Engineer: The surface this binder covers is a mostly helical patch on a PUL domain-containing protein from Entamoeba, where leucines and aromatic rings lie among charged and polar side chains. The binder is a three-helix minibinder of 83 residues.

The target sequence, possibly one domain of the protein, is MNSVLLKTSNFVSGYGTRDAFFRTIQCAAKLVALLTSQDNVTKKKVLMRIVTLLGTSRKYFAIGNVLKEMNNFKITLDSSYENPEFFLKILKSGGMLGFFAMDNLNAITSLTNNTVIPYTSAIGNLSFLVAVLSSIGLEYIKEEQDEPLKRYIRYVKITTELIIALNGLGLVNLPEELSTLAGLVSAGLCCIESLQ

The starting binder is LFDQLIESTNKQAQEGIDDDEQKFFMLIVAYFALQQMLDGEEQIQAMSGGADPEKFEKLKKKAEERMKEYAEKIEKLEEKRAQ

Predicted complex (target, then binder):
Amino acid sequence: MNSVLLKTSNFVSGYGTRDAFFRTIQCAAKLVALLTSQDNVTKKKVLMRIVTLLGTSRKYFAIGNVLKEMNNFKITLDSSYENPEFFLKILKSGGMLGFFAMDNLNAITSLTNNTVIPYTSAIGNLSFLVAVLSSIGLEYIKEEQDEPLKRYIRYVKITTELIIALNGLGLVNLPEELSTLAGLVSAGLCCIESLQ
Amino acid sequence: LFDQLIESTNKQAQEGIDDDEQKFFMLIVAYFALQQMLDGEEQIQAMSGGADPEKFEKLKKKAEERMKEYAEKIEKLEEKRAQ
Repeated sequence: MNSVLLKTSNFVSGYGTRDAFFRTIQCAAKLVALLTSQDNVTKKKVLMRIVTLLGTSRKYFAIGNVLKEMNNFKITLDSSYENPEFFLKILKSGGMLGFFAMDNLNAITSLTNNTVIPYTSAIGNLSFLVAVLSSIGLEYIKEEQDEPLKRYIRYVKITTELIIALNGLGLVNLPEELSTLAGLVSAGLCCIESLQ
Repeated sequence: LFDQLIESTNKQAQEGIDDDEQKFFMLIVAYFALQQMLDGEEQIQAMSGGADPEKFEKLKKKAEERMKEYAEKIEKLEEKRAQ
């Protein structure tokens, strides 16, 4: 017999899957809370407690993402890809590095209640947009041999990430319900890809 | 600070929740939330060169005791549901 706690722990033991899974749960709880009638105060309260708990814990988890992305950038630099593929992969990895670096700076200042470093949100969001645009370029030039389902999952994920990037920069102003839905779809697809 | 986050997590996970199904789910979320916070705090400790290790170990034990408490309550709720 396995407890629910043991089964959940085993499921998230794949480290790349853990944050995507909790981000999915966080986004789902927030979306349901946004769609719940304001008269159902108890349900909204419990759902927002889940969002808060997972949000706080994910700040701690994300602190190491910069180191992970630095390694990915080094691997890409040492690769033998040809242009334009090499150029796009460098931009993608560099964009993700910039995004996580700013995310980690924001997490550190939030946890210490100390100095606000100016422009971190703007630089982070711009870096994320660069990474997403580079990913789109890579999909366009890629000679695809993945199964159609796997390819469509990747396309949907990239589209939701583009919408999130544009909303984060203020280039698109989405209702909170739609931005949360985009986040949920993106997180869920990341989770599905990590299981593959 | 981490100490305040441990207490806030416990309050949010257990205060005012009467439904066994809601309590069960909240305790699972709280367990993994504390685990992630502890993992992150360990990374911060390593990056700072181990500043104030006695305080860190005290807080680590506190978080682990809360996680153990949550795991025991989750298991009891599983047994109750299975009956």

Analyst: Each mutation's effect is inferred from a predicted complex, so structures and outcomes alike are computed, not measured. At the start, the binder's second helix supplies most of the interface, setting V29 against target L53 and L54, and F32 among target L5, T8, S9, V12 and F22. Its first helix runs past target R49, L53, T56 and Y60.

Engineer: Does the variant with F2→Q in the first helix and I17→L in the following loop hold the target more tightly?

Analyst: Seemingly not; its predicted grip loosens greatly. Binder F2 only grazes target Y60, as binder I17 does target R49, yet the variant cannot be placed reliably. Such light contacts do not explain the loss. The starting design remains the running best.

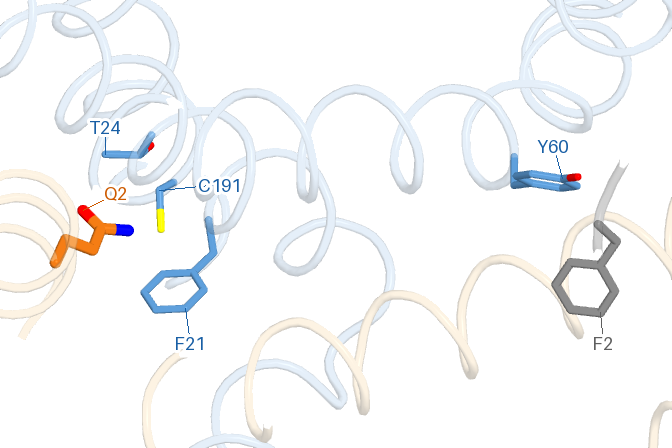
F2→Q is overlaid on the earlier pose, with the old side chain gray, the new one orange and target residues, including F21, T24 and Y60, blue. Only one of the repeated predictions is pictured each time, with dashes for its possible hydrogen bonds; a bond that most other predictions lack is treated as absent in the text.

Engineer: What would you expect Q35→I and Q36→L, in the second helix, to do to binding?

Analyst: Probably weaken it sharply, so neither is kept. Binder Q35 has no steady partner, while Q36 rests against target F22, S57 and F61. With both amides replaced by hydrocarbon, no dependable pose emerges. This region may need a polar group, though the two mutations cannot be judged separately.

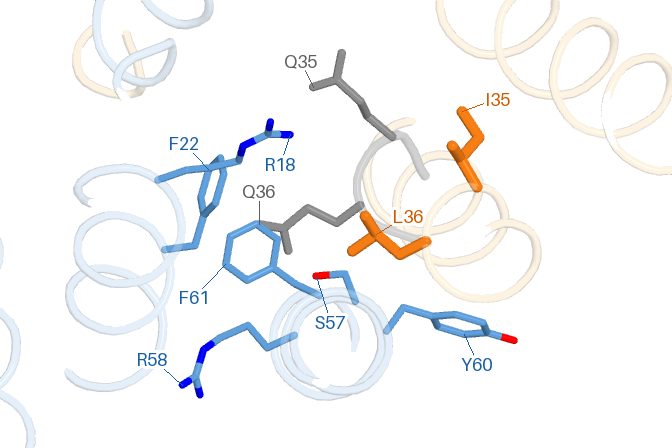
Q35→I and Q36→L are overlaid on the earlier pose near target R18, F22, S57 and F61.

Engineer: Is binding lower or higher after Q12→M in the first helix and Q22→D in the second?

Analyst: Higher, by prediction, and this variant becomes the running best. Binder M12 keeps the backbone hydrogen bond to target R49 and the packing on L53, and also reaches T52. Binder D22 settles against target V46, which the glutamine only brushes. Elsewhere, binder Q36 and E41 gain hydrogen bonds to target R18 and Y60, respectively. A flexible, nonpolar methionine plausibly suits the leucine beside it, but either mutation could be responsible.

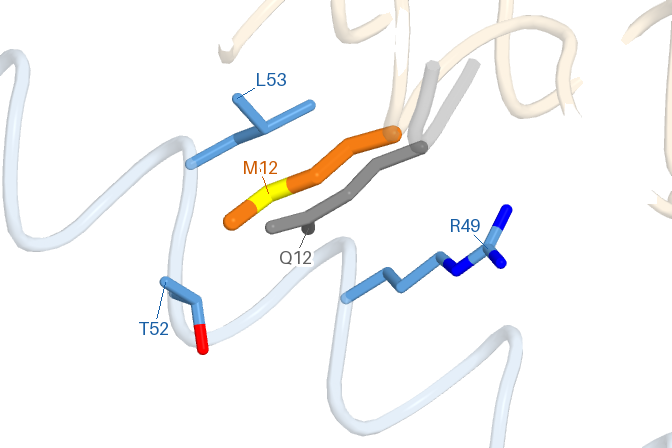
Q12→M is shown with target R49, T52 and L53.

Engineer: Would ordering T9→I in the first helix with Q43→R in the second give me a better binder?

Analyst: No, a worse one is predicted, so the running best stands. Binder position 9 lies on target L53 either way. Binder Q43 has no steady contact in the running best, whereas R43 hydrogen-bonds to target Y15 and the backbone of F61. However, binder Q36 loses its bond to target R18, and binder A33 and M37 come off target L53 and T56. Those losses may outweigh the gains.

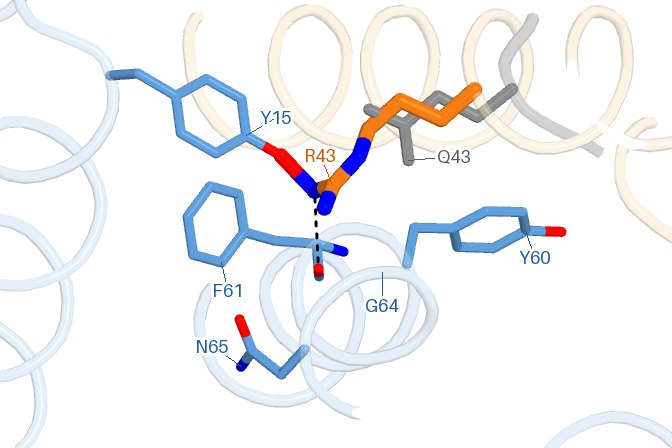
Q43→R is shown with target Y15, F61, G64 and N65.

Engineer: Does binding survive M12→I, M37→G and E75→P, one in each helix, intact?

Analyst: No, predicted binding weakens severely, and all are dropped. In the running best, binder M12 covers target T52 and L53, M37 covers target T56, S57 and Y60, and E75 meets target N2. The variant has no trustworthy pose. Glycine removes a packing side chain, and both glycine and proline tend to destabilize helices, so the fold itself may suffer.

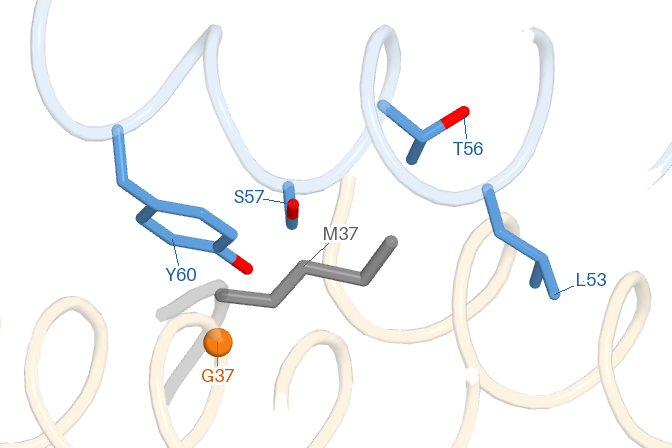
M37→G is shown with target L53, T56, S57 and Y60.

Engineer: Does the variant with L5→F in the first helix and F32→I in the second grip more tightly?

Analyst: Seemingly not; its modelled hold loosens, and it is set aside. Binder F5 keeps the leucine's contacts with target T56 and Y60 and adds S57. But binder I32 reaches only target F22, giving up L5, T8, S9 and V12, and binder Q36 loses its bond to target R18. A short, branched side chain probably cannot span the surface that the ring covers, although F5 may share the blame.

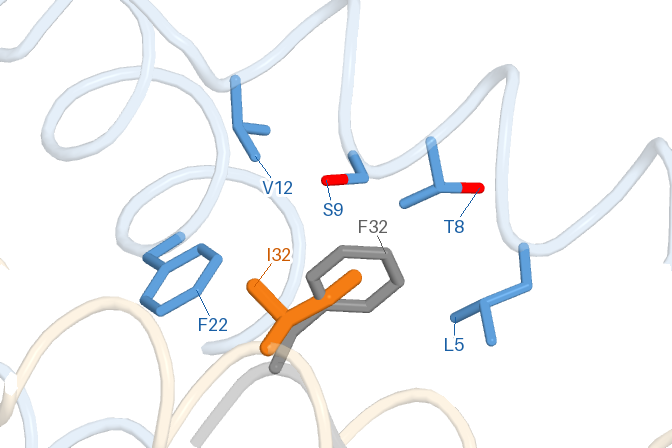
F32→I is shown with target L5, T8, S9, V12 and F22.

Engineer: What should M26→L, Q36→H and Q43→R, all in the second helix, do to binding, if anything?

Analyst: They are expected to strengthen it, and all join the running best. Binder L26 stays on target R49 while trading I50 for V46. Binder H36 keeps the packing on target F22, S57 and F61, adds R58 and hydrogen-bonds to D19. Histidine offers a flat ring with polar nitrogens, which may suit this mix of aromatic and charged neighbours. Binder R43 bonds to target N65 and the backbone of F61. Since Q43→R also appears in a losing variant, its value seems to depend on what accompanies it.

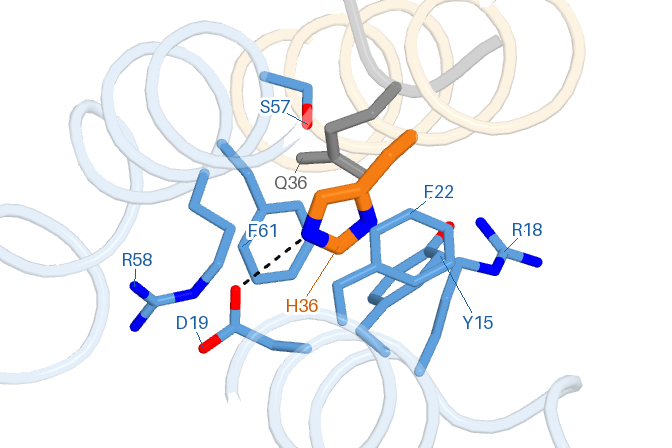
Q36→H is shown with target R18, D19, F22, S57, R58 and F61.

Engineer: Is binding lower or higher after A33→F and R43→Y in the second helix?

Analyst: Far lower in the prediction, so the running best is unchanged. Binder A33 sits just within reach of target L53 and S57, where a bulky ring might push the helices apart. Tyrosine is also unlikely to reproduce binder R43's bonds to target F61 and N65. Both explanations are tentative because the variant's placement is uncertain.

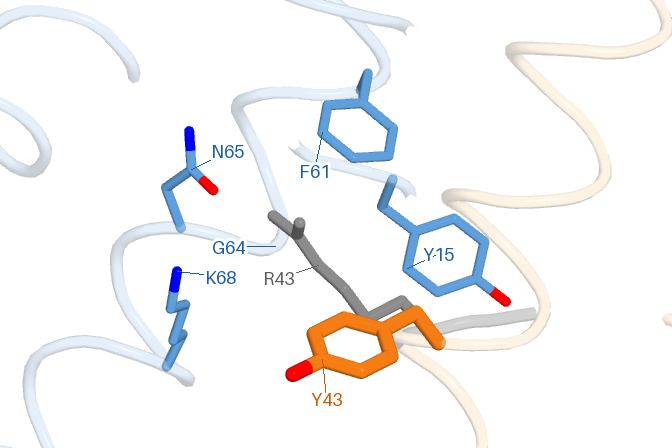
R43→Y is overlaid on the earlier pose near target Y15, F61, G64 and N65.

Engineer: Would ordering M12→Q, which restores the original residue, with D22→E give me a better binder?

Analyst: No, a roughly equivalent one by prediction, so M12 and D22 stay. Binder Q12 still lies on target T52 and L53 and keeps the backbone bond to R49. Binder E22 meets target V46 as the aspartate does. In this setting, methionine is apparently not essential, and the longer acid seems tolerated.

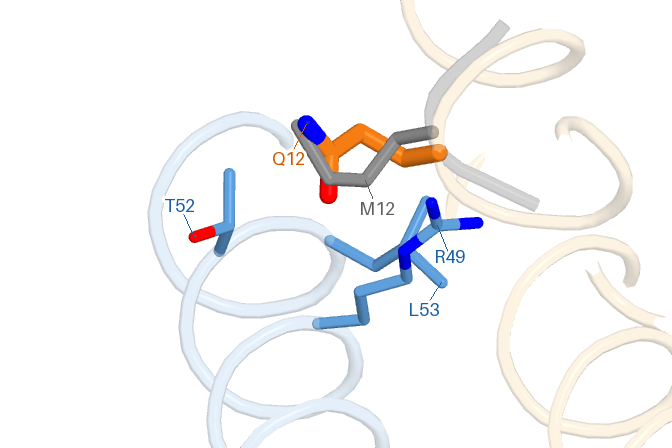
M12→Q is shown with target R49, T52 and L53.

Engineer: Does binding survive R43→I and M47→I, late in the second helix, intact?

Analyst: No, it is predicted to weaken, and neither is kept. Binder position 47 touches target L67 with either side chain. Binder I43, however, only skims target Y15, and the hydrogen bonds to target F61 and N65 disappear. Isoleucine's side chain has no donor to replace them, which makes that mutation the likelier cause.

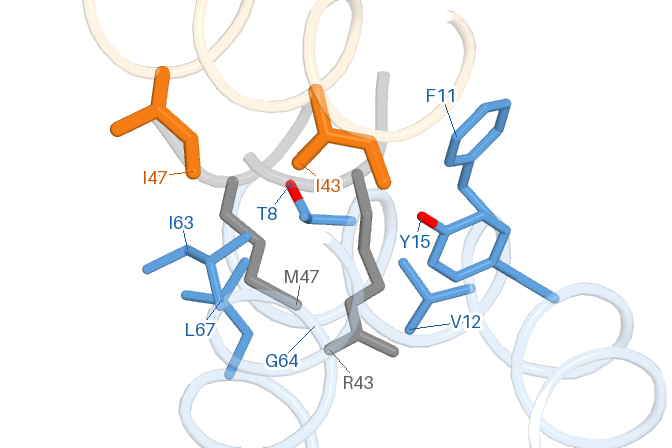
R43→I and M47→I are shown with target V12, Y15, G64 and L67.

Engineer: Does the variant with F32→E, E42→D and R43→L, along the second helix, hold on more tightly?

Analyst: Seemingly not; its computed grip loosens drastically, and it is discarded. Beforehand, binder F32 leans on target F22, E42 scarcely meets target Y15, and R43 bonds to target F61 and N65. Afterwards, no reliable arrangement is found. Putting a charge against an aromatic surface and removing arginine's donors could each be costly.

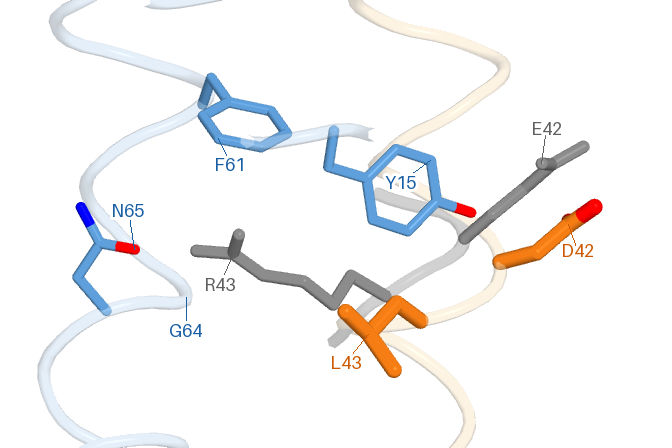
R43→L and E42→D are overlaid on the earlier pose near target Y15, F61, G64 and N65.

Engineer: What would you expect from Q14→R in the first helix and L26→A in the second?

Analyst: Much weaker predicted binding, so the running best stands. Binder Q14 lightly touches target R49, and L26 lies against target V46 and R49. The variant gives no credible pose. Alanine probably leaves a gap, while the new arginine may repel target R49.

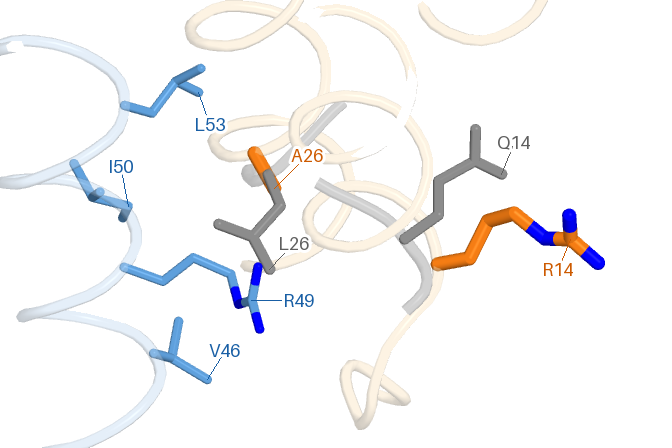
L26→A and Q14→R are shown with target V46, R49, I50 and L53.

Engineer: Is binding lower or higher after D22→K, Q35→Y and R43→Y in the second helix?

Analyst: Much lower, as modelled, and none carries forward. Binder D22 sits on target V46, Q35 is at the edge of target R18, and R43 has its bonds to target F61 and N65. The new contacts cannot be read with confidence. Lysine may be unwelcome near target K45 and R49, and tyrosine again removes the arginine, but no cause is isolated.

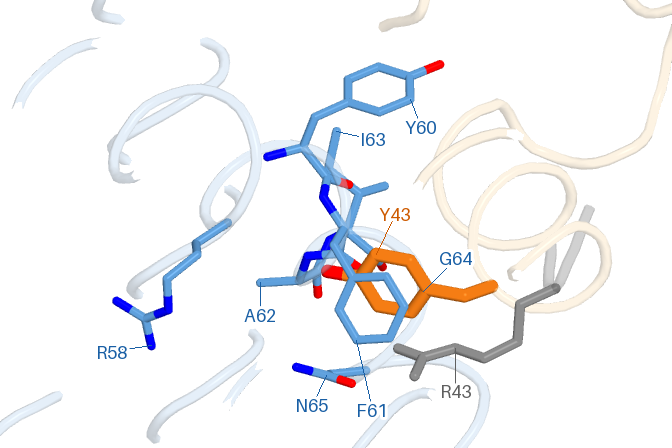
R43→Y is overlaid on the earlier pose near target Y60, F61, I63 and N65.

Engineer: Would ordering Q35→N and I44→R, also in the second helix, give me a better binder?

Analyst: Yes, a better one is predicted, and it becomes the running best. Binder position 35 stays marginal to target R18. Where binder I44 simply rests on target I63, R44 lies along Y60 and I63 and hydrogen-bonds to the backbones of Y60, F61 and I63. Binder R43 also gains a bond to the target I63 backbone. A target helix ends here, and arginine's donors plausibly satisfy its exposed carbonyls.

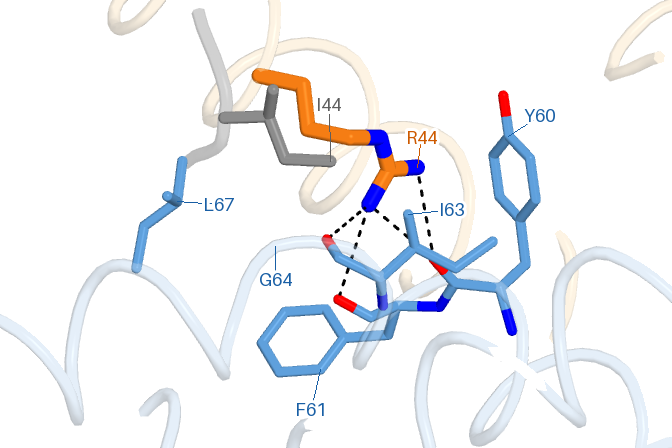
I44→R is shown with target Y60, F61, I63, G64 and L67.

Engineer: Does binding survive R44→I and nearby A46→E intact?

Analyst: No, modelled binding weakens, so R44 and A46 stay. Binder I44 falls back to packing on target I63 alone, and binder R43 loses its bond to that residue. Binder position 46 has no steady contact either way. Because N35 is still present, this supports R44 as the source of the preceding gain, though the glutamate could have an effect of its own.

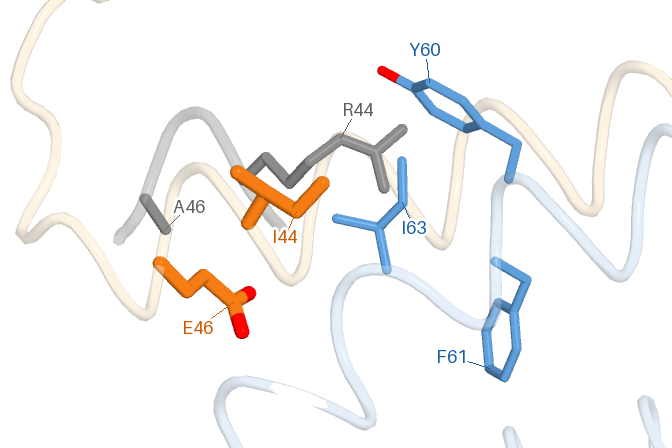
R44→I and A46→E are shown with target Y60, F61 and I63.

Engineer: Which design comes out best overall?

Analyst: The one carrying Q12→M, Q22→D, M26→L, Q35→N, Q36→H, Q43→R and I44→R. It is predicted to be far better than the start, with a confidently modelled interface.

Its sequence is LFDQLIESTNKMAQEGIDDDEDKFFLLIVAYFALNHMLDGEERRQAMSGGADPEKFEKLKKKAEERMKEYAEKIEKLEEKRAQ

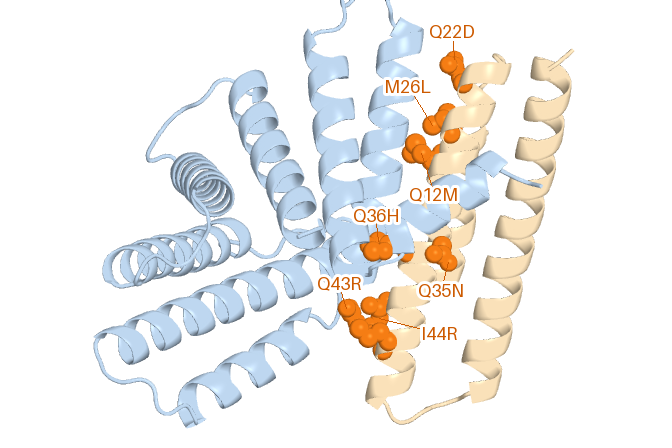
The final complex is shown with the target pale blue, the binder pale orange and side chains that differ from the start as orange spheres.

Engineer: What does this target want from a binder?

Analyst: The predictions favor nonpolar packing combined with well-placed hydrogen bonds. On the binder, that means an aromatic ring at 32 for target L5, T8, S9 and F22, and substantial nonpolar side chains at 26 for target V46 and R49, and at 37 for target S57 and Y60. Binder V29 covers target I50, L53 and L54, though no variant tests it. For the polar contacts, they favor histidine at 36 beside target R18 and D19, and arginines at 43 and 44 reaching the target backbone from Y60 to I63. Binder position 12 appears to accept methionine or glutamine, and 22 either acid.

They disfavor variants that shrink binder residues 26 or 37, remove the ring at 32, enlarge 33, put lysine at 22, introduce glycine or proline into helices, or replace the donors at 36, 43 and 44 with hydrocarbon. Both variants with tyrosine at 43 also fare poorly. Every variant combines mutations, so each preference is an inference, with the most repeated support for keeping the arginines where the target's helix ends.